The target is the putative osmoprotectant uptake system substrate-binding protein OsmF, from Pseudomonadota.

Target sequence: MKRSLIGLTVLTTASLLTLTAAQASGPVVVSSKIDTEGSVLGQLIIQRLEQAGIEVEDRLQLGGTSIVRSALKAGEIDLYPEYTGNGAFFFDMADSDVWNDAGEAYATVRDLDAEEGLVWLMPADANNTWAMSVRGDLAREHGLATLEDLTDYLAEGGEFKFAASAEFVESEQALPAFQQAYGFELSSDQLLVLSGGNTAATMRAAAQQTSGVNAAMTYGTDGGLGALDLVVLEDTLGVQPVYQPAPVVREAVLEAHPEIESLLATVFQALDLETLQRLNGQVAVDGLDPRRVAEDFLADLPE

Starting minibinder: MTPLEQLYAIMVNNENAVVPMNEKEILEKGEETKRENLEFIEEAGLTDKLPFFQSVVDFVVKERLAIKRKGVQVR

The predicted pose of the binder on its target:
């Protein structure tokens, strides 16, 4: 910005206000992470903004967390969905308990990013964190909804075989933390340890009952959960950090388009756990185009 | 692809590097990617982008080390 450009626009007061909005404009550059959920959330954002007449440039699925966040901070993109619990990494706060509560995680990362000119908007309720999930038939038969219910089920001698990565089994923040907090312990006979860390393999083992597996390490919003009839057991004690997706926008862009906040709140407030699992499953399992998945979802939203 | 899009592709290819890596391999992959960025940027005439892309490599290395050392979940 040069003062000579501003001086040219000061010729009329009404034109100055209009030109200020136009000079701050240009398409809003919307990006996302490279995974399935990134494509879903990114399309929801793009289409909601376009419905409101905001011009958008599509830069979805740009890369992983470090790439996309760096692009936002540098102004290479204007807006993308980010997870609240990643604040632990961004700010070297992995030892803090603030990330284990949804409200504290959001408030902490929002306040810290505001100092960087980055504005966190309304988060979805869906939590994309490490989870223990069980077969739906097991959950319905025994009334399993929470990790406390799992503890009771195991204490009653219930059959349980859990597929997980070696990292999940061994990391102090993963299975050991769940066991300590909820008061259960899995024996080696109750574990199927898979090489590689992806949840597609653990979910498949539970769905197919490979080696008697009836439970899996998952992420809370994995698209396979609905399609494979797997149920996330609720972490009521907050053992895992909370990873709720929220739009993050550059302050200057939000100032130019203040309506973005309310527009995206209507979308993100509708994204509970089962809803986001379903949308992700439509892409990852059913092979549907994320553009069409987002279009159909927005068409069904209450105005 | 534009030259800028190709730079992002270099970074994504770095992220897709085969796991697991020990800490030495994480650092070496970072230096390899920085050399690839420098060569491409010089050939493409994108010198003003060099500091940014090198800082992105450093951030990816920091992420990998946090995961490796502390088991940090990065979503």
């Amino acid at each position: 910005m040069k003062r000579s450009l501003i001086g040219l626009t000061v010729l009329t007061t009404a034109s100055l206000l209009t030109l200020t909005a136009a000079q701050a404009s240009g398409p809003v550059v919307v990006s996302s992470k490279i995974d399935t959920e990134g494509s879903v959330l990114g399309q929801l954002i793009i289409q909601r903004l376009e419905q409101a007449g905001i011009e958008v440039e599509d830069r979805l699925q740009l890369g992983g967390t470090s790439i996309v966040r760096s692009a936002l901070k540098a102004g290479e993109i204007d807006l993308y969905p980010e997870y609240t619990g990643n604040g632990a990494f961004f700010f070297d706060m992995a030892d803090s308990d603030v990330w284990n509560d949804a409200g504290e995680a959001y408030a902490t990362v929002r306040d810290l990013d505001a100092e960087e000119g980055l504005v966190w908007l309304m988060p979805a309720d869906a939590n994309n964190t490490w989870a223990m999930s069980v077969r739906g038939d097991l959950a319905r038969e025994h009334g399993l909804a929470t990790l406390e219910d799992l503890t009771d089920y195991l204490a009653e001698g219930g059959e349980f075989k859990f597929a997980a990565s070696a990292e999940f089994v061994e990391s102090e923040q993963a299975l050991p933390a769940f066991q300590q907090a909820y008061g259960f312990e899995l024996s080696s006979d109750q574990l199927l340890v898979l090489s590689g860390g992806n949840t597609a393999a653990t979910m498949r083992a539970a769905a197919q009952q490979t080696s008697g597996v009836n439970a899996a390490m998952t992420y809370g919003t994995d698209g396979g959960l609905g399609a494979l009839d797997l149920v996330v057991l609720e972490d009521t004690l907050g053992v895992q950090p909370v990873y709720q997706p929220a739009p993050v926008v550059r302050e200057a862009v939000l100032e130019a388009h203040p309506e973005i906040e309310s527009l995206l709140a209507t979308v993100f407030q509708a994204l509970d756990l089962e809803t986001l699992q379903r949308l992700n499953g439509q892409v990852a399992v059913d092979g549907l185009d994320p553009r069409r998945v987002a279009e159909d979802f927005l068409a069904d939203l209450p105005e | 692809m534009t030259p800028l899009e190709q730079l992002y592709a270099i970074m994504v290819n770095n992220e897709n590097a085969v796991v697991p890596m020990n800490e030495k391999e994480i650092l070496e992959k970072g230096e390899e990617t920085k050399r690839e960025n420098l060569e491409f940027i010089e050939e493409a005439g994108l010198t003003d982008k060099l500091p940014f892309f090198q800082s992105v490599v450093d951030f990816v290395v920091k992420e990998r080390l946090a995961i490796k050392r502390k088991g940090v979940q990065v979503r």

All structures and outcomes here are computed predictions, not laboratory measurements.

## Trial 1: Position 8

Y8R is predicted to be harmful. In the binder's first helix, Tyr8 rests against target Leu62 and Ile67, whereas arginine finds no lasting partner. These aliphatic residues probably suit an aromatic ring better than a flexible, charged chain. The starting design remains the current lead.

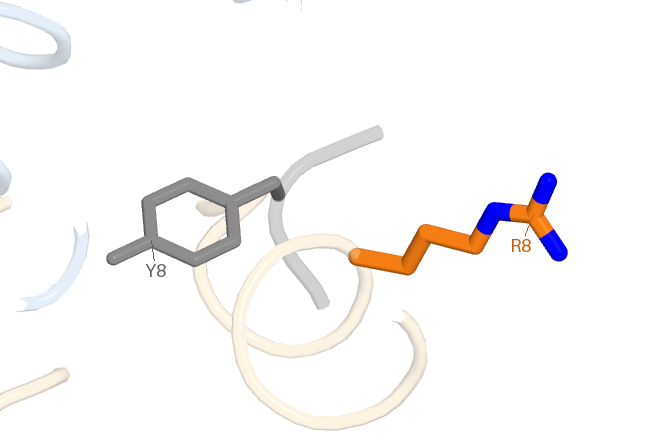
Y8R is shown with the old binder laid onto the new pose, the old side chain gray and the new orange; target residues, otherwise blue, are too distant to draw. Throughout, dashed lines are the polar contacts of just the one model drawn; the description keeps to bonds found in a majority of the models.

## Trial 2: Position 59

F59D, in the third helix, leaves computed binding about level and is not kept. Binder Phe59 lies against target Ser66, Arg69, Phe89 and Phe90. Aspartate gives up that packing but hydrogen-bonds to target Ser70 and, through its backbone, Ser66, which may offset the loss.

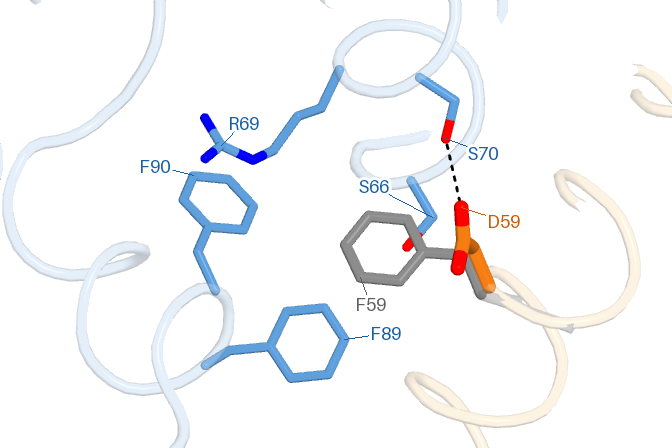
F59D is shown with target Ser66, Arg69, Ser70, Phe89 and Phe90.

## Trial 3: Position 63

Computed binding goes down with E63T. At this third-helix position, glutamate and the shorter, neutral threonine both hydrogen-bond to target Ser66 and touch Phe89, so the contacts do not explain the drop.

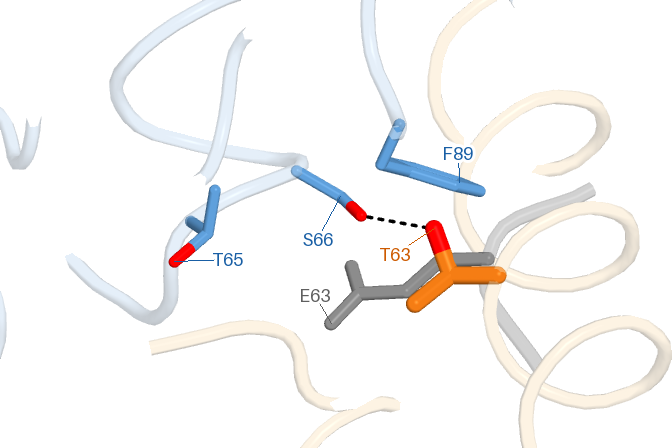
E63T appears beside target Thr65, Ser66 and Phe89.

## Trial 4: Position 59

F59M is predicted to be helpful, and this design becomes the current lead. Methionine still meets target Ser66 and Phe89 and adds a hydrogen bond from its backbone to Ser66, although it loses Arg69 and Phe90 in this structure. Its flexible chain may fit this partly polar, partly aromatic patch more easily than a rigid ring.

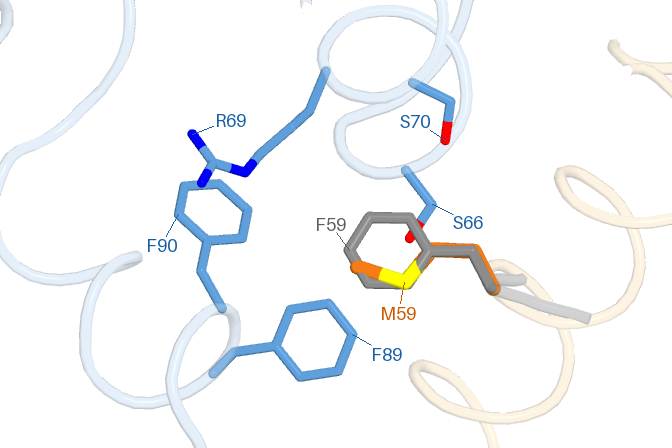
F59M is drawn with target Ser66, Arg69, Ser70, Phe89 and Phe90.

## Trial 5: Positions 59 and 62

With M59I and K62P together, computed binding goes down sharply. Isoleucine only grazes target Ser66 and Ser70, and proline loses the contact between binder Lys62 and target Phe89. Proline lacks the amide hydrogen a helix relies on, and beta-branched isoleucine favors helices less than methionine does. Either could disturb the third helix, and their effects cannot be separated.

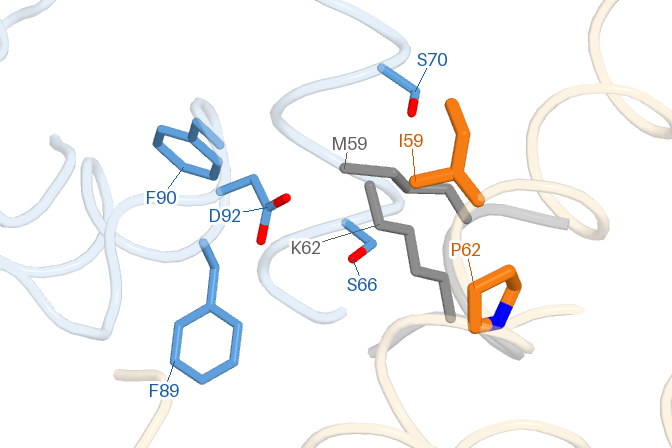
M59I and K62P are shown with target Ser66, Ser70, Phe89, Phe90 and Asp92.

## Trial 6: Positions 15 and 72

The pair E15Q and V72A is predicted to be harmful. In the first helix, glutamine preserves glutamate's hydrogen bond to the target Gly64 backbone and its contact with Ile67. In the binder's terminal loop, alanine loses only a faint contact with target Ala94. Such small differences leave the result unexplained.

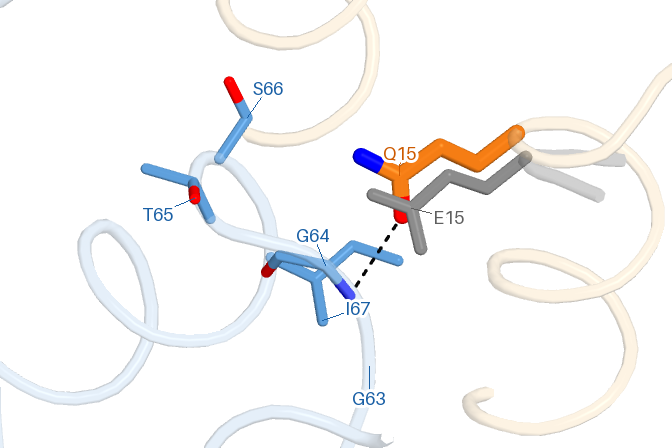
E15Q appears alongside target Gly63 through Ile67.

## Trial 7: Positions 4 and 59

L4V with M59Q is predicted to be harmless, though no improvement, and neither is carried forward. Binder position 4 only brushes target Glu76 with either residue. Glutamine keeps the backbone hydrogen bond to target Ser66 but loses methionine's packing, while binder Tyr8 and Val60 gain contacts. Those gains may compensate, or a long, flexible, neutral chain may suffice at position 59.

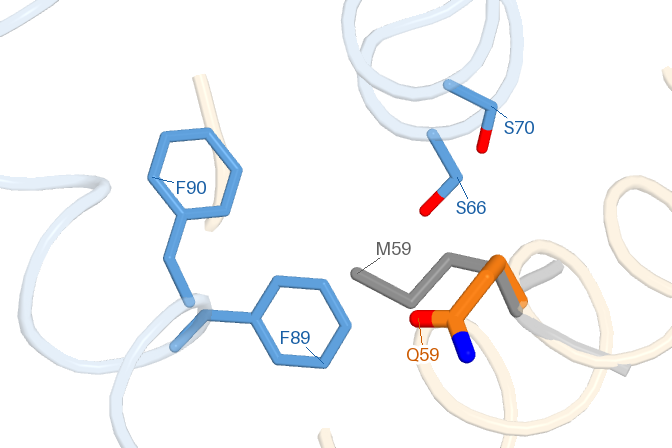
M59Q is shown with target Ser66, Ser70, Phe89 and Phe90.

## Trial 8: Positions 8 and 59

Combining Y8Q and M59S sends computed binding far down. Glutamine scarcely reaches target Leu62 and loses Ile67, while serine retains only the backbone hydrogen bond to target Ser66. Removing nonpolar packing from two helices at once is a plausible cause, though each edit's share is unknown.

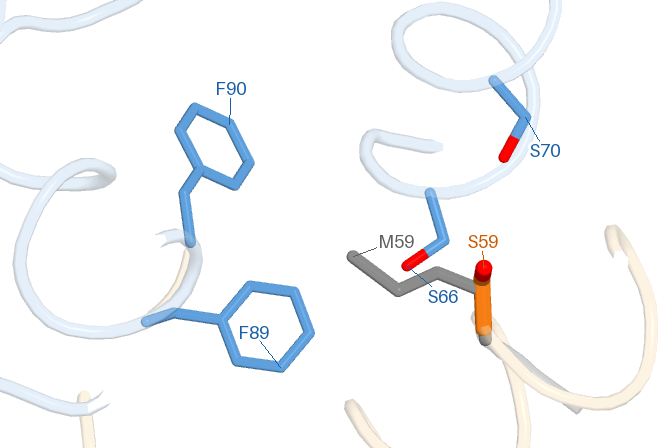
M59S is drawn beside target Ser66, Ser70, Phe89 and Phe90.

## Trial 9: Positions 8 and 70

Y8H plus K70Q is predicted to be very harmful. Histidine, smaller and more polar than tyrosine, loses target Ile67 and only skims Leu62. Binder position 70, late in the third helix, has marginal contacts before and after, including target Gln173. Position 8 is the likelier cause given Y8R, although this pair does not isolate it.

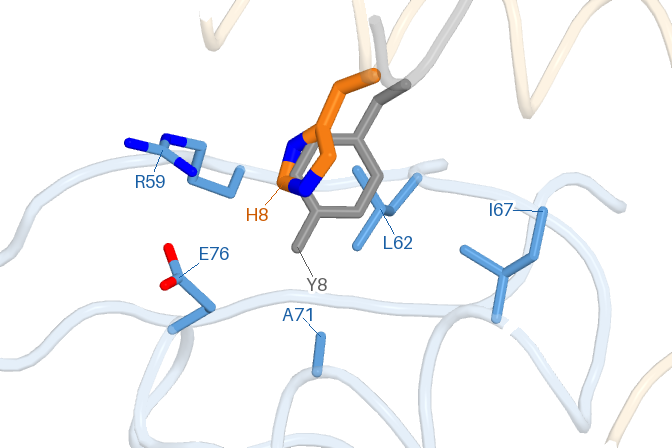
Y8H is shown with target Arg59, Leu62, Ile67, Ala71 and Glu76.

## Trial 10: Position 62

Computed binding holds steady with K62R, so the current lead keeps lysine. Arginine still lies against target Phe89 and adds hydrogen bonds to the Phe89 and Phe90 backbone, while binder Ala66 loses its contact with Phe89. The new bonds may do little more than replace bonds to water.

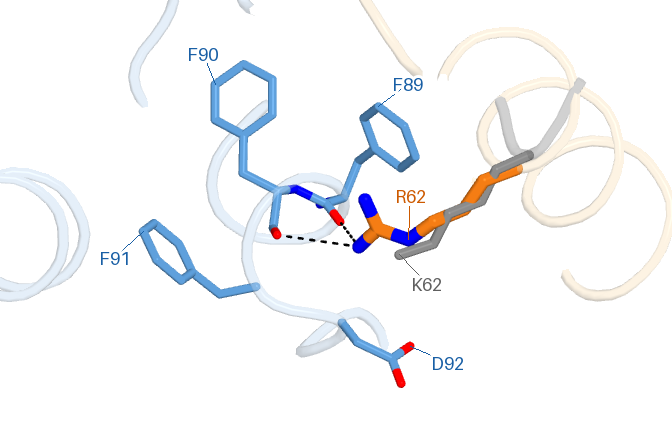
K62R appears with target Phe89, Phe90, Phe91 and Asp92.

## Trial 11: Positions 14 and 44

With N14L and A44S, computed binding goes up, and both join F59M in the current lead. These positions, in the first and second helices, make no sustained target contact before or after. Elsewhere, binder Lys49 gains packing against target Glu76, and binder Met59 against target Phe90. The effect may be indirect, as leucine favors helices more than asparagine does, but neither edit can be credited alone.

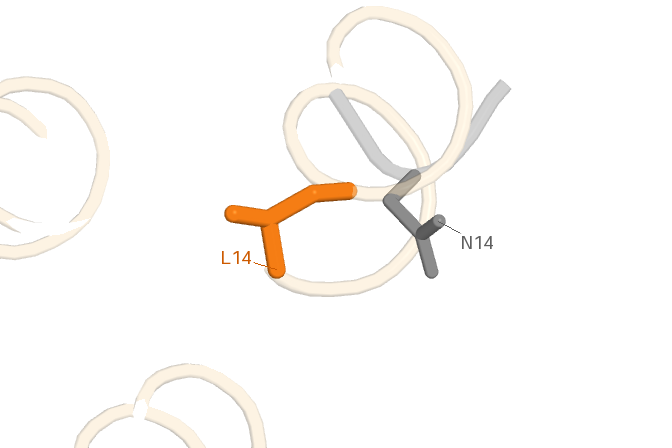
N14L is shown with no target residue near enough to draw.

## Trial 12: Positions 73 and 75

Q73I and R75Y, in the terminal loop, are predicted to be harmless together but bring no gain and are not kept. Side-chain hydrogen bonds to target Asn128, Thr129 and Trp130 disappear. However, the loop's backbone still bonds to target Lys33, Thr65, Asn86 and Tyr243, and packing against Tyr83, Trp130, Tyr219 and Tyr243 persists. This suggests that backbone placement and bulk can hold the loop in place.

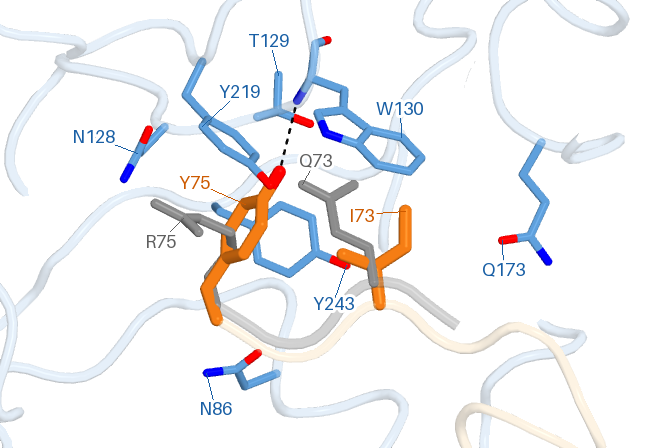
Q73I and R75Y are shown among target residues including Asn128, Thr129, Trp130, Tyr219 and Tyr243.

## Trial 13: Positions 15 and 74

Pairing E15R with V74E drives computed binding down steeply. Arginine loses glutamate's hold on target Gly64 and Ile67, while the new glutamate loses valine's packing against target Thr65 and Phe89. Arginine's side chain cannot accept hydrogen bonds as a carboxylate does, and a charge probably suits valine's niche poorly. Either edit or both may be responsible.

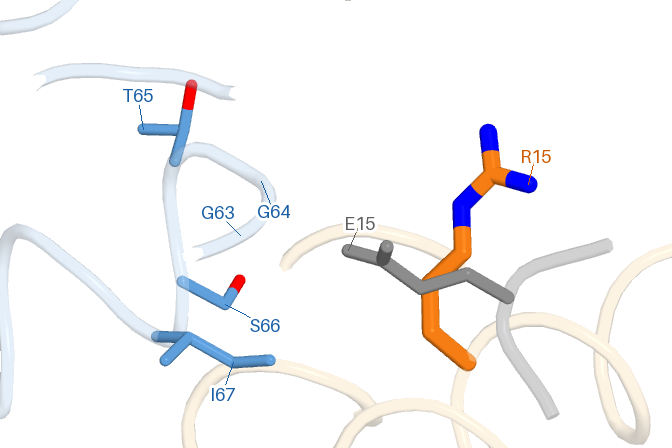
E15R is drawn alongside target Gly63 through Ile67.

## Trial 14: Positions 52 and 75

F52R with R75N is predicted to be harmful. In the third helix, binder Phe52 covers target Ser70, Ala71, Ala74 and Glu76; arginine packs only against Ala74, though it forms a salt bridge with Glu76. Asparagine at binder position 75 keeps its backbone bonds but loses target Tyr219 and the bond to the Asn128 side chain. The combined losses appear to outweigh the new charge pair.

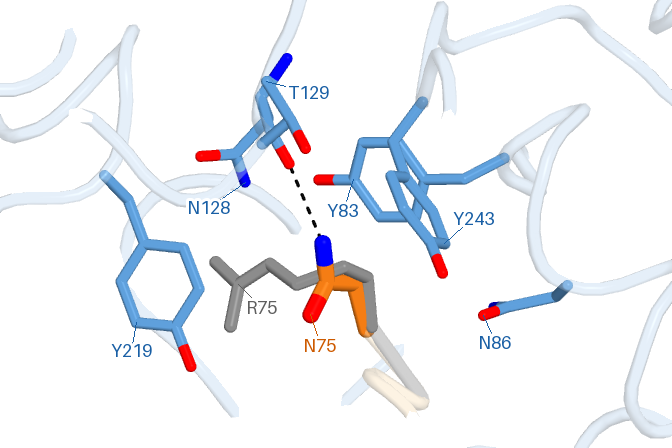
R75N is shown with target Tyr83, Asn86, Asn128, Thr129, Tyr219 and Tyr243.

## Trial 15: Positions 60 and 67

V60L and I67Y, both in the third helix, leave computed binding essentially unchanged, and the current lead stands. Leucine turns glancing contacts with target Ser66 and Ile67 into packing. Tyrosine does likewise at target Glu167 and adds a hydrogen bond. Losses elsewhere, including binder Met59's backbone bond to target Ser66, may cancel these gains.

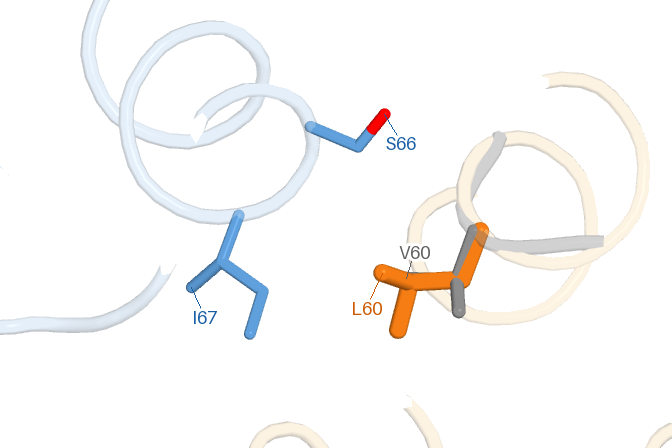
V60L appears beside target Ser66 and Ile67.

## What the predictions favor

The best design carries N14L, A44S and F59M, and its computed binding is far above that of the start.

Final sequence: MTPLEQLYAIMVNLENAVVPMNEKEILEKGEETKRENLEFIEESGLTDKLPFFQSVVDMVVKERLAIKRKGVQVR

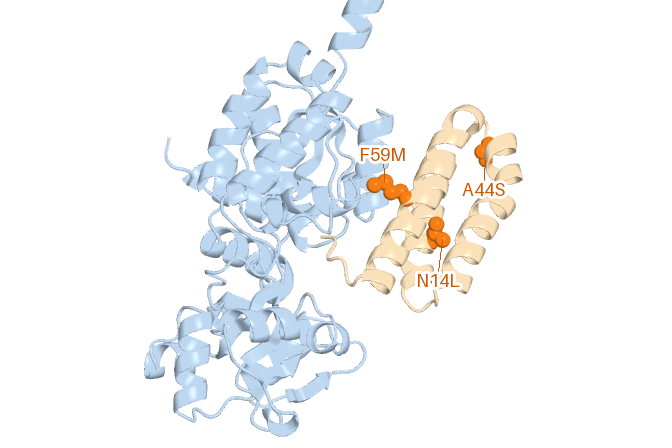
The final complex shows the target in pale blue and the binder in pale orange, with side chains that differ from the start as orange spheres.

The predictions favor nonpolar cover around target Leu62, Ile67, Ala71 and Ala74, supplied by binder Tyr8, Met11, Phe52 and Val56. Large aromatics seem to suit positions 8 and 52, though only position 8 is tested alone. Beside target Ser66 and Phe89, they favor flexible methionine at binder position 59, glutamate over threonine at 63, and either lysine or arginine at 62.

Evidence from paired edits supports keeping binder Glu15 against the target Gly64 backbone, a nonpolar residue at binder position 74, and Leu14 with Ser44. The terminal loop tolerates changes at 73 and 75 that preserve its backbone hydrogen bonds and its packing against the target's aromatics.

The predictions argue against replacing binder Tyr8 with smaller or charged residues. With less certainty, they also disfavor proline within the third helix, arginine at 15 or 52, glutamate at 74 and a short side chain at 75. Extra hydrogen bonds or salt bridges do not reliably raise computed binding, so preserving the existing packing comes first.